# Mutating an antibody Fv against a heavy-metal-associated domain

The target is a heavy-metal-associated domain-containing protein from Alkalihalobacillus.

Target sequence (residues named without a prefix): MGILIERMCGVEERCEMVEETTIAIKGMTSYQCHSTIRSALLDLAGVFAVEIYLDEEKGVITYDENKVSINELTSLIQRKGYDVE

Starting Fv (heavy chain H:, light chain L:, each numbered sequentially): VH: DVQLQESGPSLVKPSQTLSLTCSVTGDSISLRDWSWIRKFPGNRLEYMGYVQSSGFTFYNPSLKSRISITRDTSKNQYYLDLNSVTTEDTATYYCANTLRGYWGQGTLVTVSA VL: DIVLTQSPATLSVTPGNSVSLSCRASQSINTPLHWYQQKSHESPRLLIKAASMRVSGIPSRFSGSGSGTDFTLSINSVETEDFGMYFCQQYRDELETFGGGTKLEIK

This is the structural model for those sequences.
């Protein structure tokens, strides 16, 4: 779902801005790390898609910047025990 | 305009390896996860797995002993090998990136003696 | 595995009427759920992503709602081109799963 910028309008004519960011994530040494980080991010309100790349040490996150900030994304990853660079 | 195109044999004998190619245009396969999905007779869809830009793979546990997904970035192609097929592997096979809504047109593979 | 149960299996409707299609997840998945339309001999067409985000180019008569375990695809004023199969798909887990589909057919 790595859609760049897209406006979505629902029944109530509300529009959302869909953003994509790439976050460097260090310390991912197994598939379990991938699953843990991906699940935690997908549970946040406003996160639409998460692509974790273990060998490339990064995550690509699609989200609504009006509902969640990059700082909240990086803080969650850090609370799970991984460095964000 | 991202387009995906499956190619390979339409008929495979039991116990053989089913091998398919997905050719991708309009995007570099090195930038994304690329998946294989199959649709059985009766409209059941099954996610088979993906390959990442680095070559890392995820496989459906029900297929893990038989499946291999690989890529060739110089050809902008990725591949499915499914070993030891039976008639239960008869399905329409799609290459896809479901997160972005990209699907090939599908190729029917029949496994028959 | 997360099981998606779609209901009804078949929905007969006269064009111009509105319908709702149900997808229920066996465990809570937040909003990572896609809706697809698939017509005979075609590939799936993504309609709605993340439960409620209509894809660019999809008519506004399609809308999605829900989170957690209960999800709905609504089609206001069904048109003849809307008949076909509809699938939900969850991607909360890396092992993605699909619902069994709802066939939308002319009454």
């Amino acid at each position: 779902m790595g859609i760049l910028i897209e406006r979505m309008c629902g029944v109530e004519e509300r529009c959302e801005m869909v953003e994509e960011t790439t976050i460097a994530i260090k310390g991912m040494t197994s598939y379990q790390c991938h699953s843990t980080i991906r699940s935690a991010l997908l549970d946040l309100a406003g996160v639409f898609a998460v692509e974790i790349y273990l060998d490339e040490e990064k995550g690509v996150i699609t989200y609504d910047e009006n509902k969640v900030s990059i700082n909240e994304l990086t803080s969650l990853i850090q609370r799970k025990g991984y460095d964000v660079e | 305009d991202v387009q995906l195109q499956e190619s390979g044999p339409s008929l495979v004998k039991p116990s053989q390896t089913l091998s398919l190619t997905c050719s991708v245009t309009g995007d570099s396969i090195s930038l994304r996860d690329w998946s294989w999905i199959r649709k059985f007779p009766g409209n059941r869809l099954e996610y088979m797995g993906y390959v990442q830009s680095s070559g890392f793979t995820f496989y459906n546990p029900s297929l893990k002993s038989r499946i291999s997904i690989t890529r060739d970035t110089s050809k902008n192609q990725y591949y499915l090998d499914l070993n030891s097929v039976t008639t239960e592997d008869t399905a329409t096979y799609y290459c896809a990136n479901t997160l972005r809504g990209y699907w090939g047109q599908g190729t029917l593979v029949t496994v028959s003696a | 595995d997360i099981v998606l149960t779609q209901s009804p299996a078949t929905l007969s409707v006269t064009p111009g009427n509105s319908v709702s299609l149900s997808c229920r997840a066996s465990q809570s998945i937040n909003t990572p759920l896609h809706w697809y339309q698939q017509k005979s001999h075609e590939s799936p067409r993504l309609l709605i992503k993340a439960a409620s985000m209509r894809v660019s180019g999809i008519p506004s008569r399609f809308s999605g709602s829900g989170s957690g375990t209960d999800f709905t695809l609504s089609i206001n004023s069904v048109e003849t081109e809307d008949f076909g199969m509809y699938f939900c798909q969850q991607y909360r887990d890396e092992l993605e799963t699909f619902g069994g589909g709802t066939k939308l057919e002319i009454k």

Every structure and every verdict on binding here is computed rather than measured.

## H:N97L/L:P32E

H:N97 in CDR-H3 grazes E51, and L:P32 in CDR-L1 rests on L42. What is the predicted net effect on binding when the starting design, our template, receives H:N97L/L:P32E?

Result: A large net loss. The mutant has no reliable pose, so contacts cannot explain it. A charge beside hydrophobic L42 may be costly, but either mutation could be responsible.

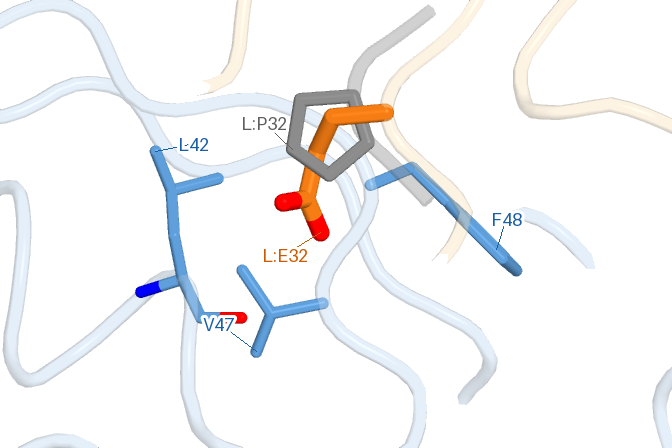
L:P32E near L42, V47 and F48, with the old side chain gray, the new one orange and target residues blue. In every panel, a dashed line is a polar contact in that particular model; some don't hold up in repeat predictions, and the text doesn't count them.

## H:F56D

The ring of H:F56 in CDR-H2 lies against Y31 and L54. In what direction, if any, would H:F56D move predicted binding?

Result: Downward. The pose is uncertain, but a small, charged aspartate is probably a poor substitute for a ring against these largely nonpolar side chains.

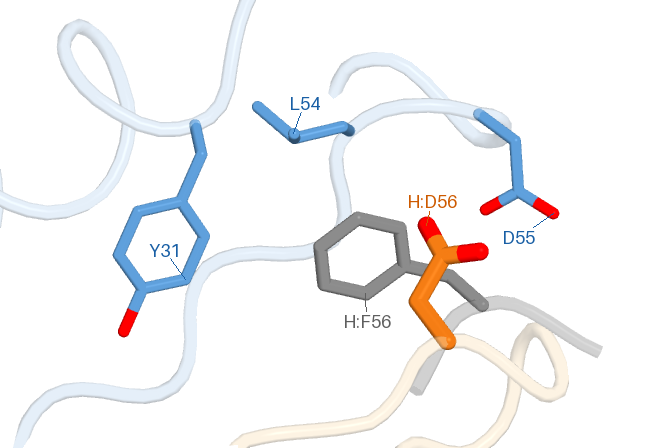
H:F56D with Y31, L54 and D55.

## H:N97K/L:K49R/L:R92D

H:N97 grazes E51, and framework residue L:K49 forms a salt bridge with E6. L:R92 in CDR-L3 pairs with D43 and hydrogen-bonds to S39 and, through its backbone, R38. How is this triple mutant expected to fare against the template?

Result: It fares far worse, with no dependable pose. Aspartate could repel D43 where arginine attracted it, though that mutation is not isolated.

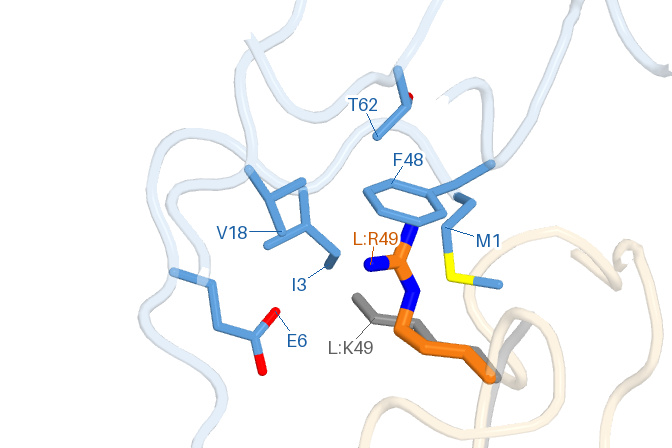
L:K49R laid onto the template's pose, with M1, I3, E6, V18, F48 and T62.

## L:P32L

L:P32 touches L42. Plainly put, does leucine here help or harm modelled binding?

Result: It helps, and this mutant becomes the template. L:L32 reaches both L42 and F48, suggesting that the longer side chain covers this hydrophobic patch better. Elsewhere, the H:L31 backbone bonds to Y53 and H:F56 meets H34, while L:Y91 leaves A49.

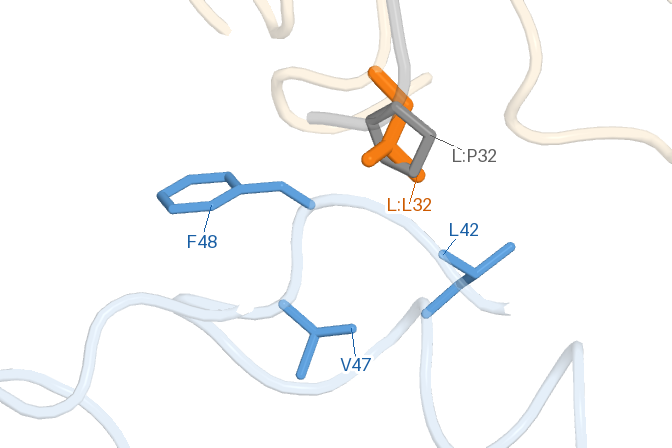
L:P32L with L42, V47 and F48.

## L:N30S

In this template, L:N30 of CDR-L1 only brushes L42 and D43. What net effect is predicted for L:N30S?

Result: Essentially none, so the template stays. Serine still brushes L42, and H:F56 loses H34. The asparagine apparently contributes little that serine cannot.

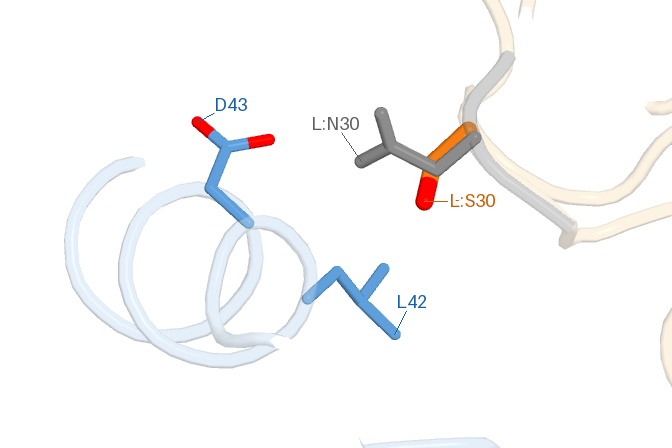
L:N30S beside L42 and D43.

## H:L31N/L:T31H/L:Y91W

The backbone of H:L31 in CDR-H1 bonds to Y53, and L:T31 in CDR-L1 skims F48. L:Y91 in CDR-L3 leans on F48, with backbone-involving hydrogen bonds to F48 and R38. Which way, if any, would these mutations move computed binding?

Result: It stays put, as does the template. L:W91 keeps the tyrosine's contacts, H:N31 only grazes Y53, and L:H31 finds no steady partner. New CDR-H1 contacts with E20 and E51 may offset those CDR-H2 loses with H34, L54 and D55.

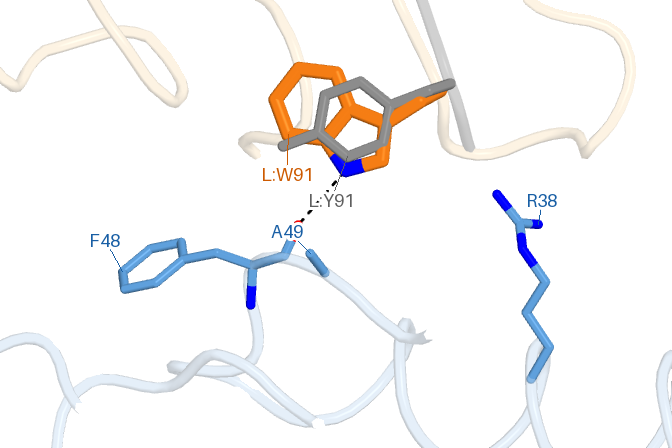
L:Y91W with R38, F48 and A49.

## H:R100E/L:K49M

H:R100 in CDR-H3 forms salt bridges with E20 and E51, while L:K49 now lies against M8. How should we expect H:R100E/L:K49M to fare?

Result: It fares far better in the prediction and becomes the template. The pose shifts. H:E100 settles against I3 and L4, hydrogen-bonds to the L4 backbone, and bonds to R7 through its own backbone. L:M49 nestles against L4, R7 and M8, H:L99 reaches L4, and H:R32 takes over pairing with E51.

Uncharged methionine plausibly suits this partly hydrophobic N-terminal stretch better than lysine, and glutamate can accept a backbone hydrogen bond there. Neither is tested alone, so the credit belongs to the pair.

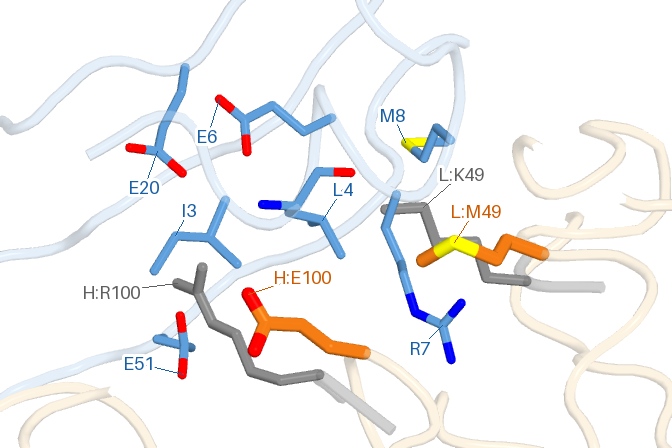
H:R100E/L:K49M with I3, L4, E6, R7, M8, E20 and E51.

## H:T57I

H:T57 in CDR-H2 has no lasting contact with the target. Does H:T57I help or harm predicted binding?

Result: Neither, really, and it is not kept. Isoleucine also finds no partner, which probably explains the tie despite some reshuffled contacts elsewhere.

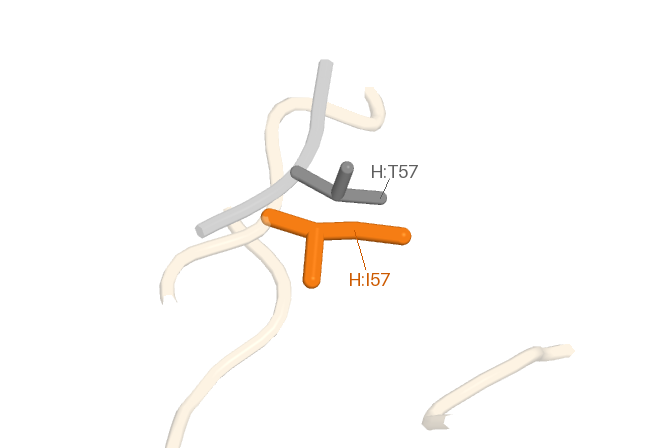
H:T57I, with no target residue close enough to draw.

## H:Q52N/H:E100R/L:M49K

H:Q52 in CDR-H2 bonds to the I52 backbone and touches Y53. Between them, H:E100 and L:M49 hold I3, L4, R7 and M8. What is the computed net effect of shortening the first and reverting the other two?

Result: A large net loss. H:R100 regains E20, but L:K49 scarcely reaches M8 and H:N52 only grazes I52. Losing the grip on the N-terminal stretch is the likely cause, though H:Q52N may contribute.

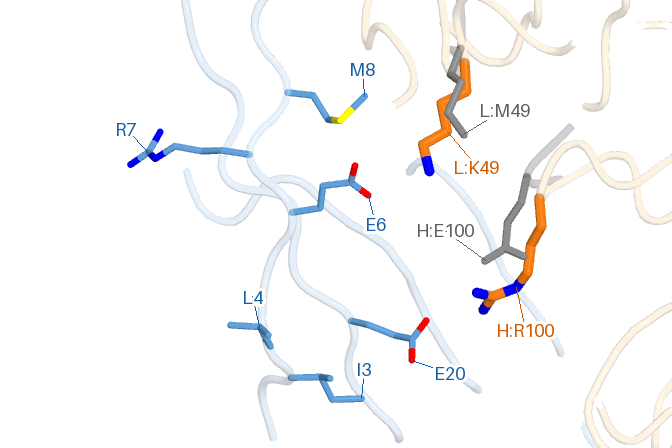
H:E100R/L:M49K with I3, L4, E6, R7, M8 and E20.

## H:D33E

H:D33 in CDR-H1 sits near E51, another negative charge. In what direction would H:D33E move modelled binding?

Result: No direction; the template stays. Glutamate remains close to E51, so any repulsion presumably persists.

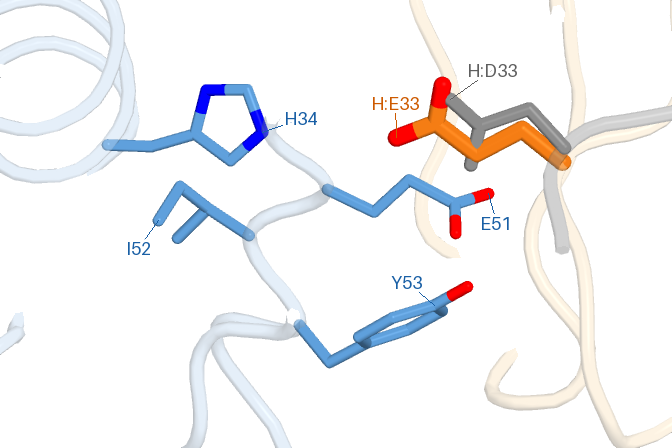
H:D33E with H34, E51, I52 and Y53.

## H:L31V/H:F56Y

H:L31 now touches M1, and H:F56 lies against Y31, H34 and L54. How is H:L31V/H:F56Y predicted to fare?

Result: About equally, and it is not kept. Valine brushes Y53, while tyrosine retains Y31 and L54. Either aromatic ring seems acceptable here.

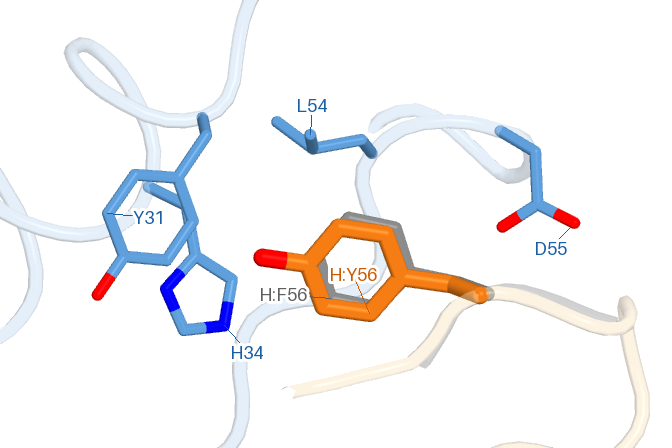
H:F56Y with Y31, H34, L54 and D55.

## H:D33K/H:S54Y

H:D33 neighbours E51, and H:S54 in CDR-H2 hydrogen-bonds to D55. Does this pair of mutations help or harm computed binding?

Result: Neither, so the template stands. Lysine exchanges one like-charge neighbour for another, R38. Tyrosine gives up the hydrogen bond but spreads over D55 and E56. Both may be even trades.

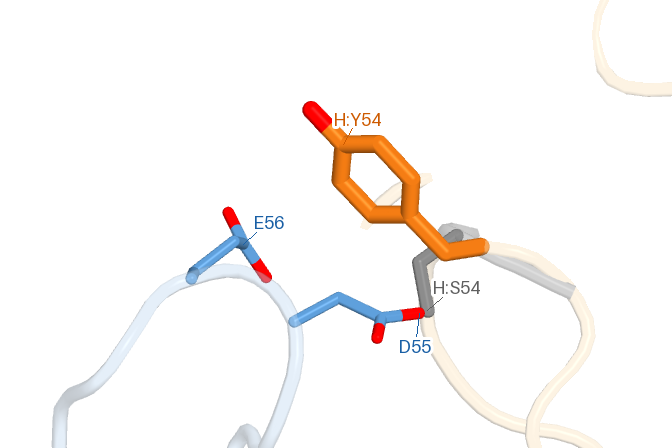
H:S54Y beside D55 and E56.

## H:Y102W/L:S56N

H:Y102 in CDR-H3 rests on R7 and hydrogen-bonds to it. L:S56 in CDR-L2 bonds to R7 backbone to backbone. What net effect is predicted for H:Y102W/L:S56N?

Result: A large net loss. Tryptophan makes no steady contact, asparagine lies against G10, and L:M49 also loses R7. Both mutations look conservative, yet together they appear to loosen an important hold on R7.

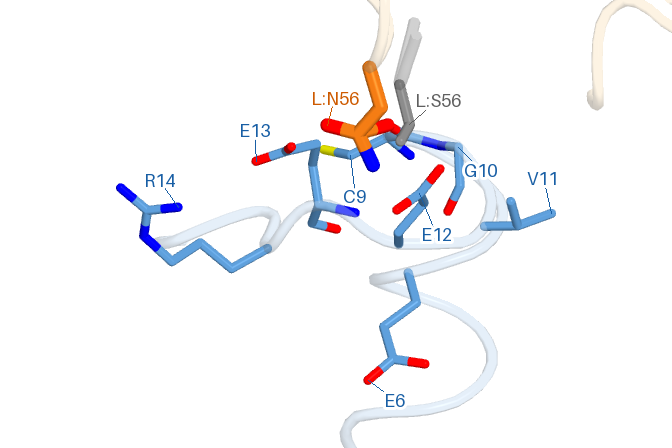
L:S56N with E6 and the stretch from C9 to R14.

## H:S30K

H:S30 in CDR-H1 has no stable target partner. Which way would H:S30K move predicted binding?

Result: It stays put, and the template is unchanged. Lysine reaches I3, but H:R32 loses its bond to Y53 and H:L99 leaves L4, perhaps cancelling any benefit.

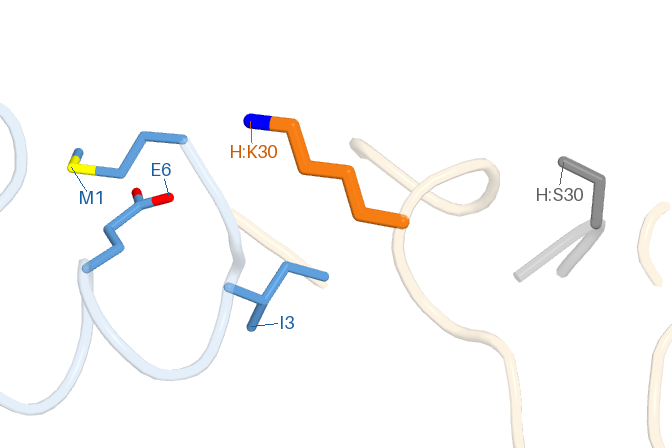
H:S30K with M1, I3 and E6, the old binder laid onto the new pose.

## H:F56L/H:G101R/L:S56F

H:F56 touches Y31, H34 and L54. The backbones of H:G101, in CDR-H3, and L:S56 both bond to R7. How does this mutant fare in the prediction?

Result: It fares worse. Leucine keeps only L54, H:R101 hardly meets R7, and L:F56 rests on G10. Losing the heavy-chain ring, losing the R7 bonds and placing arginine beside arginine could each contribute.

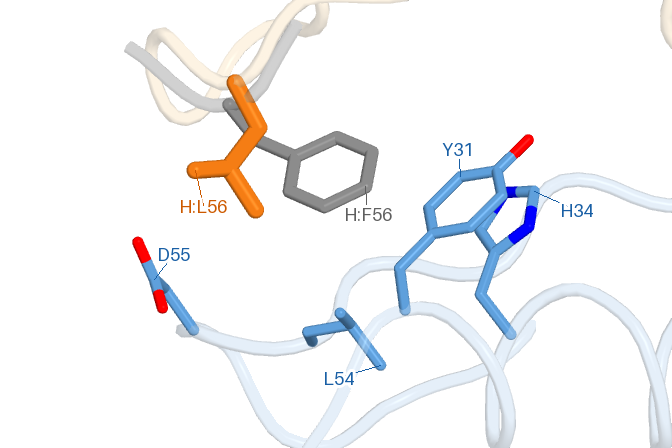
H:F56L with Y31, H34, L54 and D55.

## H:S30K/H:Q52N/H:F56Y

H:S30 lacks a steady partner, H:Q52 engages the I52 backbone and Y53, and H:F56 touches Y31, H34 and L54. Does this combination help or harm modelled binding?

Result: It helps, and this mutant becomes the template. H:N52 keeps the I52 bond, while H:Y56 lies against Y31 and H34 and hydrogen-bonds to S35. H:K30 makes no lasting contact. The H:G55 backbone gains a bond to Y31, and L:E94 trades Y31 and H34 for S35.

Each mutation has already appeared in a mutant that tied or lost, so the benefit seems to depend on context. Perhaps the shorter asparagine lets the loop bring the tyrosine hydroxyl to S35.

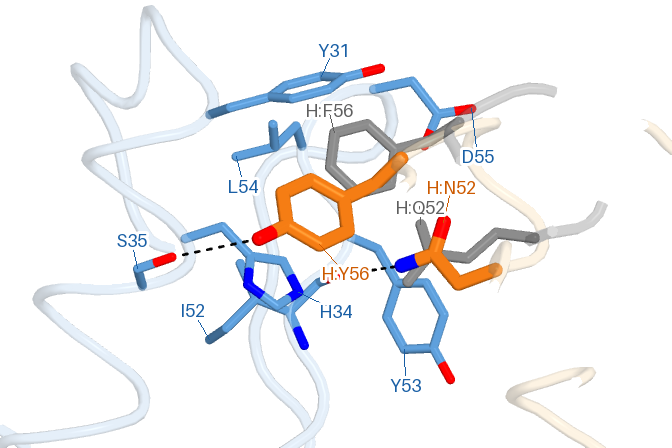
H:Q52N/H:F56Y with Y31, H34, S35 and I52 to D55.

## What does this target want from a binder?

The best design carries H:S30K/H:Q52N/H:F56Y/H:R100E/L:P32L/L:K49M and is predicted to bind far better than the start.

Its sequence: VH: DVQLQESGPSLVKPSQTLSLTCSVTGDSIKLRDWSWIRKFPGNRLEYMGYVNSSGYTFYNPSLKSRISITRDTSKNQYYLDLNSVTTEDTATYYCANTLEGYWGQGTLVTVSA VL: DIVLTQSPATLSVTPGNSVSLSCRASQSINTLLHWYQQKSHESPRLLIMAASMRVSGIPSRFSGSGSGTDFTLSINSVETEDFGMYFCQQYRDELETFGGGTKLEIK

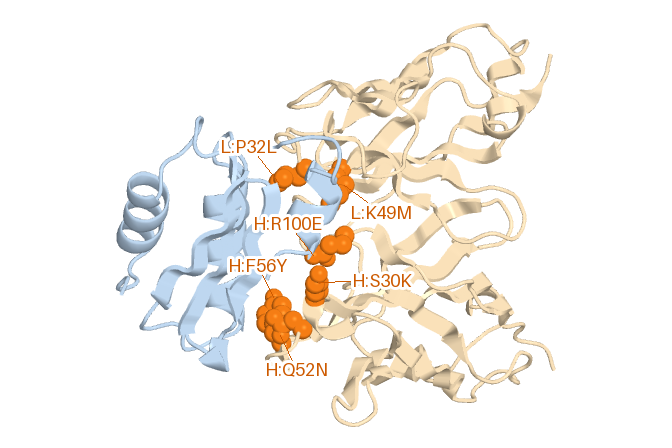
The final complex, target pale blue and binder pale orange, with side chains that differ from the start as orange spheres.

Above all, the predictions favor a close hold on I3, L4, R7 and M8. Glutamate at H:100 paired with methionine at L:49 provides it, supported by H:L99, H:Y102 and the L:S56 backbone. This arrangement outranks the original salt bridges from H:R100.

They also favor hydrophobic leucine at L:32 over L42 and F48, and an aromatic ring at H:56 against Y31 and H34, best as tyrosine alongside H:N52 and H:K30. In CDR-L3, tyrosine or tryptophan at L:91 preserves the bonds to R38 and F48, while positive L:R92 complements S39 and D43.

The predictions disfavor aspartate at H:56 and the mutants that loosen the hold on R7. Acidic residues at L:32 or L:92 and replacements of H:N97 are suspect too, though they appear only in combinations. The mutations tried at L:30, H:31, H:33 and H:57 bring little predicted change.